# Stepwise mutation of a minibinder against a DUF4019 domain-containing protein

The target was a bacterial DUF4019 domain-containing protein.

Target sequence: MTVPSLRVSLMTSSLAACLAAALAAQAPVDTAAALRTADTVAHAWLALVDKGEIAKSWDEAALSFQLAVTKTKWTQLVVSARGPFEPFGARHQILARYTTDPPNAPPGQYVLLQYKTDVSGGRQVVETVVPTLDGKRGWRISGYFVRLEQ

Starting binder sequence: SKEIKEIKKLFDKAIDLLKDPKNAKKALKIAKELIKKFGFSKRVVRILKELIKLLEKIIKEGSTDPALFKKALAILVQALNQVGYELMTGESDN

Structure prediction before any mutation:
């Protein structure tokens, strides 16, 4: 009567394999890698803005960024926002936060980065940069904000 | 949202108006409308009130000084930037 035991063993093994596959499909996001990649992408993008390559900074931004603002309007806004503070100098990260459900934006992978940045006149500003995972294009900037340290 | 689109439209209009000194009164009207119509944070309202004070000075003095208009534009963009920040992050002192 060994045949019934073998069938039970095979069904048990098959169920375990299906359960293991389901658990593997739910593997957590590597948040530390996302934070490091986002920081690297943010610095590369900020270098374009600092050099005055504003049109290119728009071209390399996330689709959501490009849909929210035209290239022409972006150029006007960034020049007006940054102009009083130029030149932008050394940056020191003061925040890196991973999130998937920001207010007022679709669910996805986002990193909220903040830098304390040296600017003209011995002042500092806080730059907020929001990389997002933009499909197969990889991490791209979805938001940029600058304010005087108060 | 419909409110966010209206806010962006008014800011964009005011930004465009400030490119020409002849439009100082029109830009002032929009800055006052923004404060009156929307429940902005204390920080946004402070920036907009700073803009209003500068525009009122420009108009009272009849100034055509490009440096003052450049400053007014920078303050207006600072307000828009703060609104965008608060919408993106959910952070506000409201």
């Amino acid at each position: 009567m060994t045949v019934p035991s073998l069938r039970v063993s095979l069904m048990t093994s098959s169920l375990a394999a299906c359960l293991a596959a389901a658990l593997a499909a739910q593997a957590p996001v590597d948040t530390a890698a996302a934070l490091r990649t986002a920081d690297t992408v943010a610095h590369a993008w900020l270098a374009l803005v600092d050099k005055g390559e504003i049109a290119k900074s728009w071209d390399e931004a996330a689709l959501s960024f490009q849909l929210a603002v035209t290239k022409t309007k972006w150029t006007q806004l960034v020049v007006s926002a940054r102009g009083p503070f130029e030149p932008f100098g050394a940056r020191h990260q003061i925040l890196a936060r991973y999130t998937t459900d920001p207010p007022n934006a679709p669910p996805g992978q986002y990193v909220l980065l903040q830098y304390k940045t040296d600017v003209s006149g011995g002042r500092q500003v806080v730059e907020t940069v929001v990389p997002t995972l933009d499909g197969k294009r990889g991490w791209r900037i979805s938001g940029y904000f600058v304010r005087l340290e108060q | 949202s419909k409110e966010i689109k209206e806010i962006k439209k008014l800011f964009d209009k005011a930004i465009d108006l400030l490119k020409d000194p002849k439009n100082a009164k029109k830009a002032l009207k929009i800055a006052k409308e923004l404060i009156k119509k929307f429940g902005f944070s204390k920080r946004v309202v402070r920036i907009l009130k700073e803009l209003i004070k500068l525009l009122e000075k420009i108009i009272k003095e009849g100034s055509t000084d490009p440096a003052l208009f450049k400053k007014a534009l920078a303050i207006l963009v600072q307000a828009l930037n703060q609104v965008g920040y608060e919408l993106m992050t959910g952070e506000s002192d409201n």

All structures and effects on binding described here were computed, and none was measured in an experiment.

## Step 1: E33K

The binder mutation E33K was predicted to bind about as well as the starting sequence, which remained the parent sequence. Position 33, in helix 2, made no persistent contact with the target as either glutamate or lysine, which probably explains why reversing its charge mattered so little.

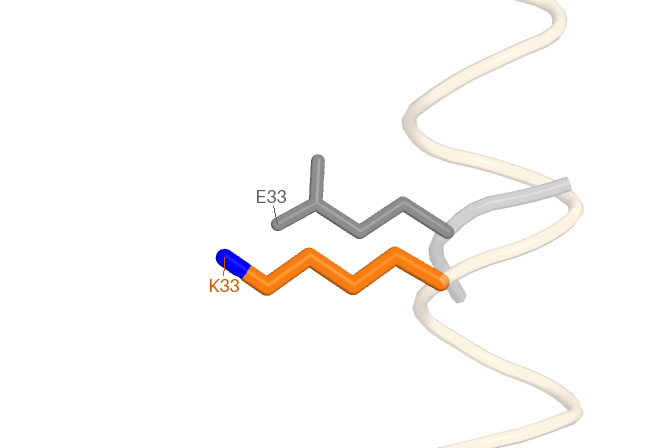
E33K, with no target residue near enough to draw; close-ups show the old side chain in gray, the new one in orange and target residues in blue. Each close-up shows one of several predicted models, with close polar atoms joined by dashes; the text counts only contacts that most of the models share.

## Step 2: Q82E

With Q82E, the binder was predicted to bind better, and the mutation was kept. In helix 4, Q82 had only grazed target R147, whereas E82 formed a salt bridge with it and the binder shifted on the target. Glutamate adds a negative charge at nearly the same size, making it a plausible partner for this arginine.

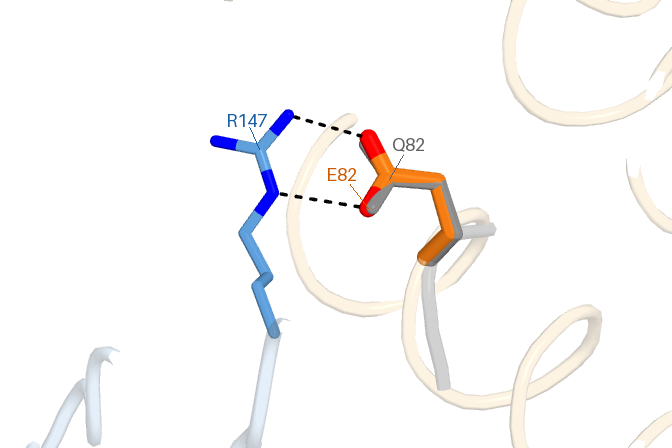
Q82E beside target R147.

## Step 3: I15H

I15H made the design more likely to bind, by the model, and joined Q82E in the parent sequence. I15, in helix 1, had rested against target Q76. Histidine extended that contact to target L77 and S80 and hydrogen-bonded to S80, suggesting that this partly polar helical surface suits a ring that can both pack and bond.

Nearby, binder D12 came against target K73 and binder K19 gained a hydrogen bond to target Q76, although binder Y85 lost one to target R147.

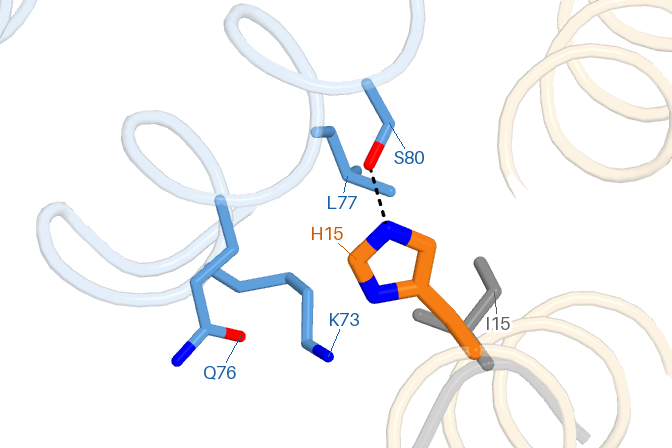
I15H with target K73, Q76, L77 and S80.

## Step 4: V77W

The V77W variant was predicted to bind far worse and was discarded. Binder V77, in helix 4, had sat against target S80 and A81. Tryptophan instead touched target L77, A81 and V146, and the binder moved. Binder H15 gained a hydrogen bond to target K73, but both it and binder L80 lost contact with target L77. The large ring probably disturbed a close fit between the helices.

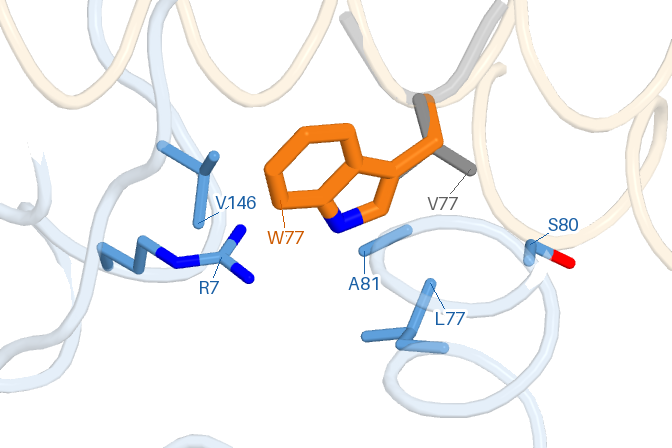
V77W with target R7, L77, S80, A81 and V146.

## Step 5: G90S

G90S left the design far less likely to bind, by the model, so glycine was retained. In the loop after helix 4, both residues only brushed target P103, and the contacts did not explain the loss. Glycine may allow a backbone turn here that serine adopts less easily.

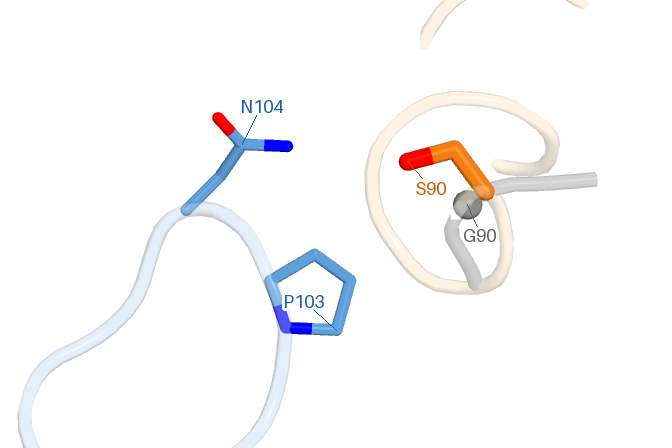
G90S near target P103 and N104.

## Step 6: Y85Q

Much worse binding was predicted for Y85Q, which was rejected. Y85, in helix 4, had lain against target T128, F145 and R147 and hydrogen-bonded to target Q114. Glutamine still touched T128 and F145 and formed a hydrogen bond to T128, but no longer reached Q114 or R147. A flexible amide was apparently a poor substitute for a broad aromatic ring on the target's strands.

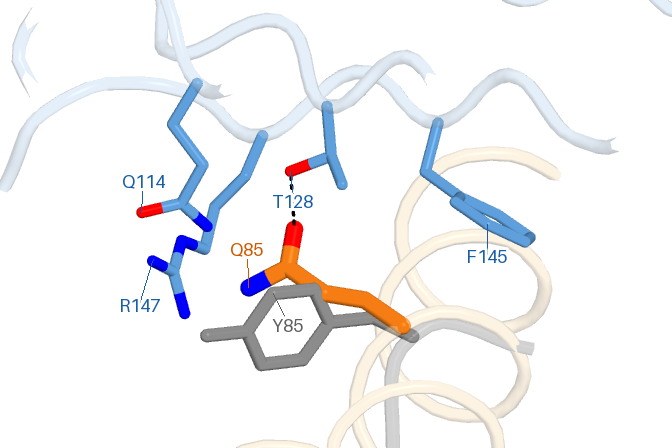
Y85Q with target Q114, T128, F145 and R147.

## Step 7: T89I

The binder carrying T89I was predicted to bind far worse, and the parent sequence was unchanged. At the end of helix 4, threonine and isoleucine both contacted target L112, but the binder repositioned and its R43 came against target R147. Extra bulk or the missing hydroxyl may have been responsible, though the contacts gave no clear cause.

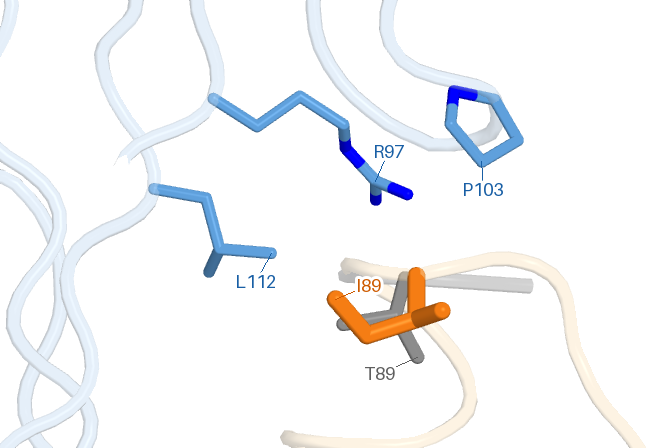
T89I with target R97, P103 and L112.

## Step 8: V77Q

By the model, V77Q was far less likely to bind, so valine stayed. Glutamine kept valine's contacts with target S80 and A81 and added target L77, while binder H15 and L80 lost their hold on that leucine. Binder R43 also came against target R147. As with tryptophan, a longer side chain seemed to reach the leucine at its neighbors' expense, pointing to limited room at position 77.

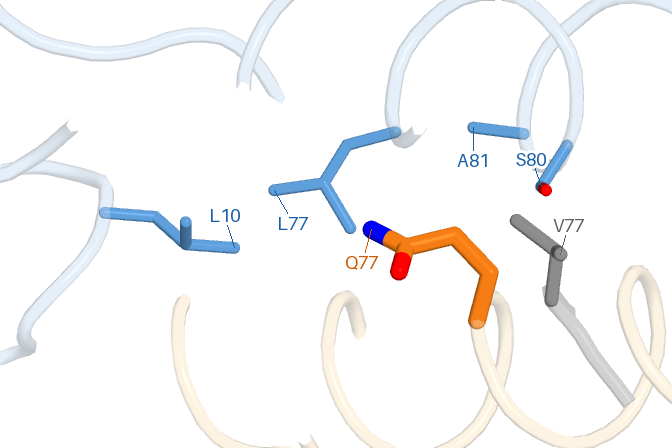
V77Q with target L10, L77, S80 and A81.

## Step 9: M88V

M88V was predicted to bind worse and was not carried forward. M88, in helix 4, had spanned target V130 and F145, but valine reached only F145. The binder's placement changed, and its Y85 regained a hydrogen bond to target R147. The shorter side chain probably left part of this hydrophobic surface uncovered.

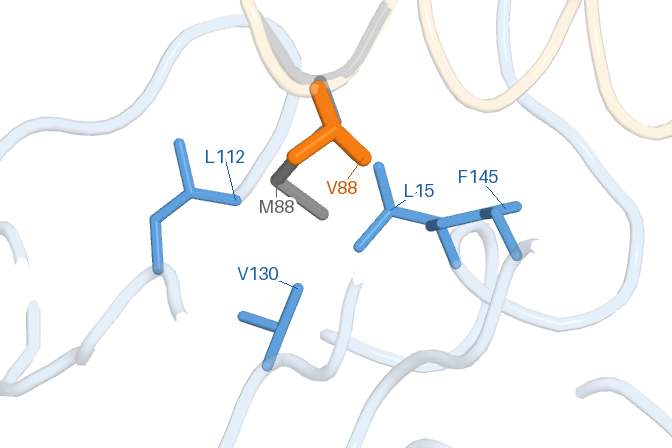
M88V with target L15, L112, V130 and F145, with the old binder superimposed on the new pose.

## Step 10: M88Q

Introducing M88Q made the design less likely to bind, by the model, and methionine remained in the parent sequence. Glutamine touched the same target residues, V130 and F145. Reach alone therefore seemed insufficient, perhaps because a polar amide is costly to bury against nonpolar side chains.

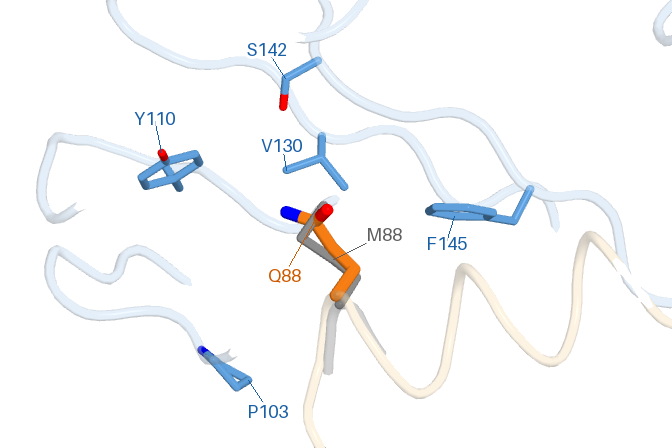
M88Q with target P103, Y110, V130, S142 and F145.

## Step 11: M88F

For M88F the model predicted better binding, and the mutation entered the parent sequence alongside Q82E and I15H. Phenylalanine kept the contact with target V130 and exchanged F145 for target P102, A105, Y110 and L112. Its large nonpolar ring appeared to fill the space between the target's loop and strands, offering both the size valine lacked and the hydrophobicity glutamine lacked.

The gain came even though binder V77 lost contact with target S80 and binder Y85 lost its hydrogen bond to target Q114.

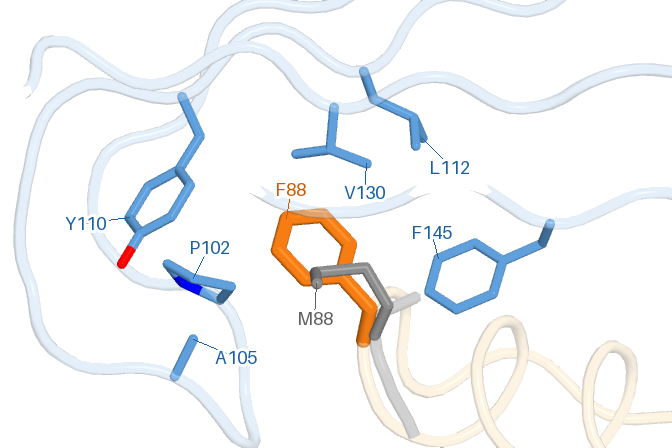
M88F with target P102, A105, Y110, L112, V130 and F145.

## Step 12: E61N

E61N left predicted binding essentially unchanged and was not adopted. Neither side chain at this helix 3 position engaged the target in a lasting way, consistent with the negligible effect of removing the charge.

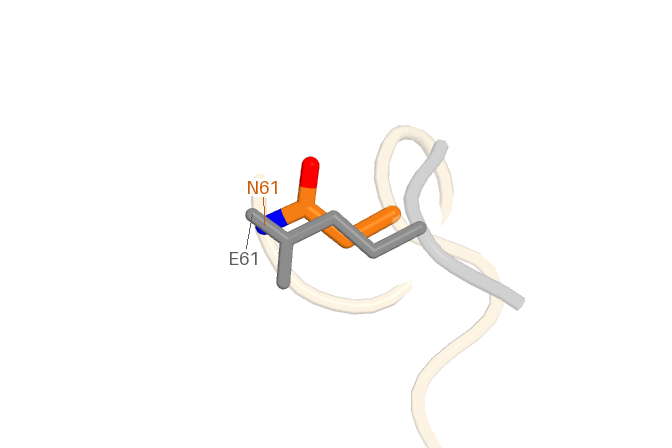
E61N, with no target residue close enough to be shown.

## Step 13: E33K

Tested again in the updated parent sequence, E33K was about as likely to bind, by the model, and was set aside. Position 33 in helix 2 again stayed clear of the target. Binder R43 gained a hydrogen bond to the backbone of target L148, without evident benefit.

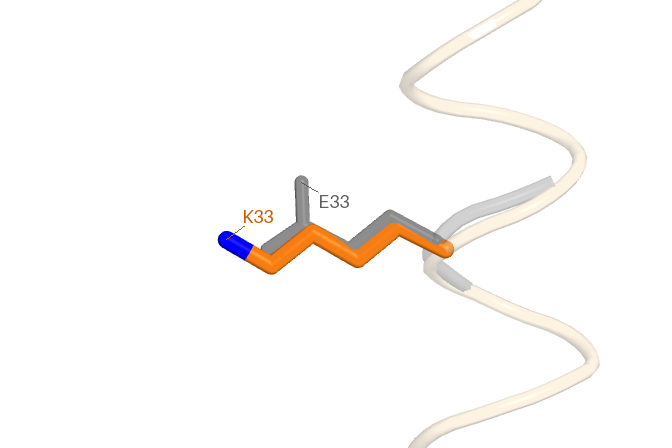
E33K, with no target residue within drawing range.

## Step 14: H15V

The H15V variant was predicted to bind worse, so histidine was kept. Valine still touched target Q76 and L77 but lost both the packing and the hydrogen bond with target S80. Binder K19 also lost its hydrogen bond to target Q76. New contacts, from binder L73 to target S80 and from binder Y85 to target Q114, evidently did not compensate. Together with the original isoleucine, this suggested that position 15 benefits from a polar group able to reach S80.

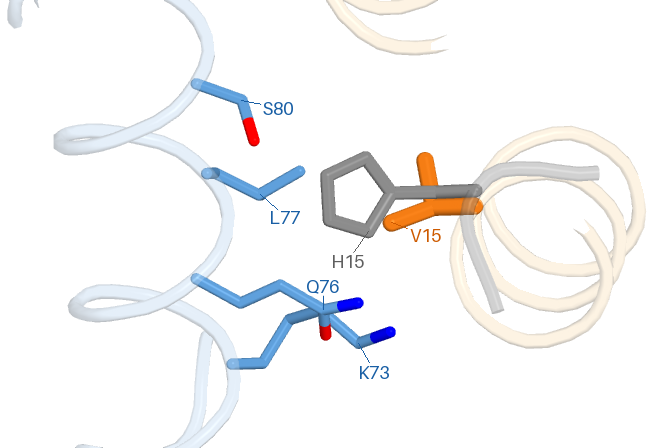
H15V with target K73, Q76, L77 and S80.

## Step 15: D16E

With D16E, the design was less likely to bind, by the model, and the parent sequence stood. Both acids at this helix 1 position formed a salt bridge with target K73, and binder H15 gained a hydrogen bond to that lysine. The contacts thus left the decline unexplained, although the shorter aspartate may hold the pairing in a better geometry.

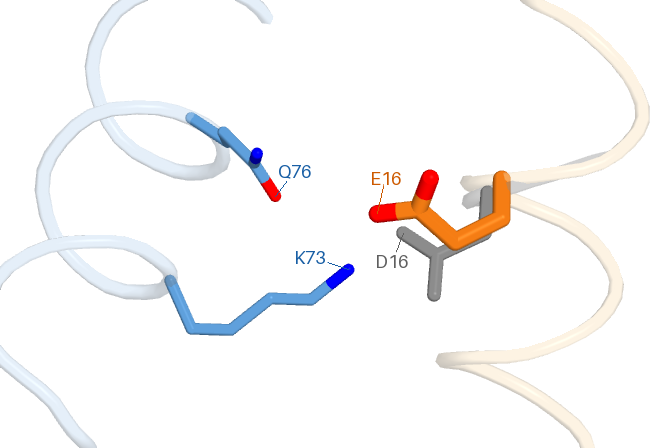
D16E with target K73 and Q76.

## Step 16: K8E

Worse binding was predicted for K8E, and it was dropped. K8, in helix 1, had hydrogen-bonded to the backbone of target A68. Glutamate made no lasting contact, and the binder settled differently. Lysine can donate a hydrogen bond to a backbone carbonyl whereas a carboxylate cannot, which may account for the loss.

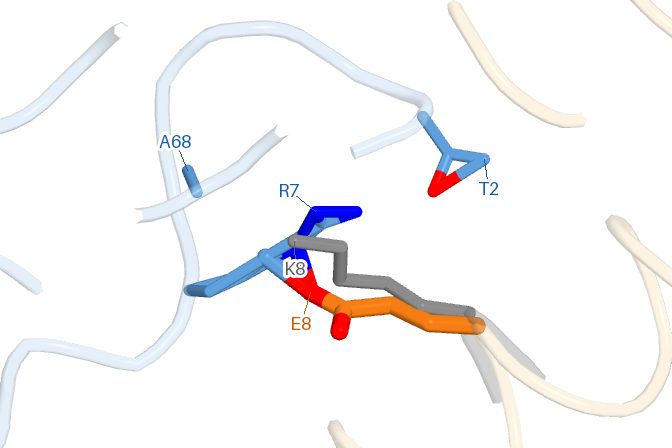
K8E with target T2, R7 and A68.

## Step 17: T89F

T89F was predicted to bind far worse and was not retained. Phenylalanine extended threonine's contact with target L112 to T128 and F145, and binder V77, N81 and Y85 gained contacts with target L77, V146 and Q114, respectively. However, binder F88 lost target L112, binder L87 lost its packing against target N104, and the salt bridge from binder E91 to target R97 broke. The ring probably crowded its neighbors; as with isoleucine, a larger and more hydrophobic residue seemed ill suited to position 89.

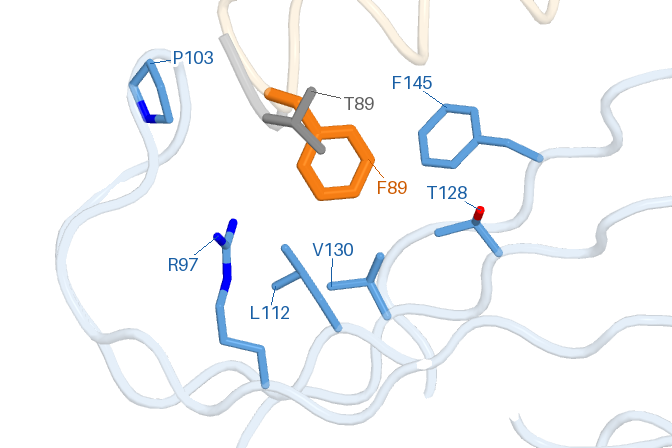
T89F with target R97, P103, L112, T128, V130 and F145.

## Final design and target preferences

The best design carried I15H + Q82E + M88F. It was predicted to bind far better than the starting binder, and its interface was modelled with confidence.

Final binder sequence: SKEIKEIKKLFDKAHDLLKDPKNAKKALKIAKELIKKFGFSKRVVRILKELIKLLEKIIKEGSTDPALFKKALAILVQALNEVGYELFTGESDN

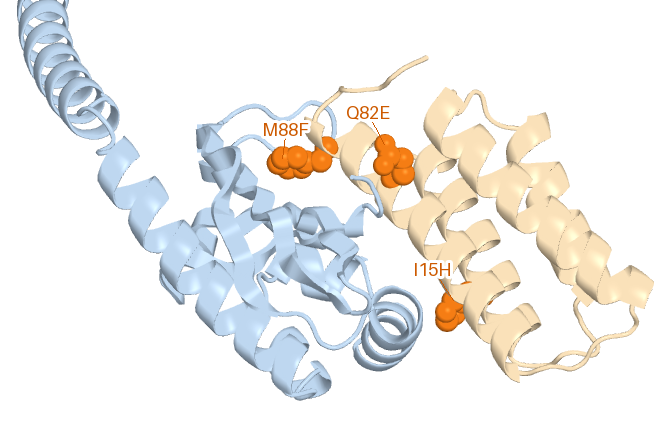
The final complex, with the target in pale blue, the binder in pale orange and side chains that differ from the start as orange spheres.

The predictions favored a binder whose helix 4 presented aromatic residues to the target's strands and adjoining loop: Y85 against target T128, F145 and R147, and F88 against target P102, A105, Y110, L112 and V130. Around these, they favored compact residues at V77, T89 and G90, and an acid at position 82 to pair with target R147. Binder L80, N81, L87 and E91 also contacted the target, at L77, F145, N104 and R97 respectively, but were never varied.

Along binder helix 1, the preferred residues were polar: lysine at position 8 for the backbone of target A68, histidine at 15 for target Q76, L77 and S80, and aspartate at 16 for target K73. The mutations at binder positions 33 and 61, outside the interface, made little difference.

The model argued against enlarging binder positions 77, 89 or 90, replacing the ring at 85 with an amide, and placing a short or polar residue at 88. It also disfavored aliphatic residues at 15, a longer acid at 16 and a negative charge at 8. Added contacts were best avoided where they cost neighboring residues their own hold on the target.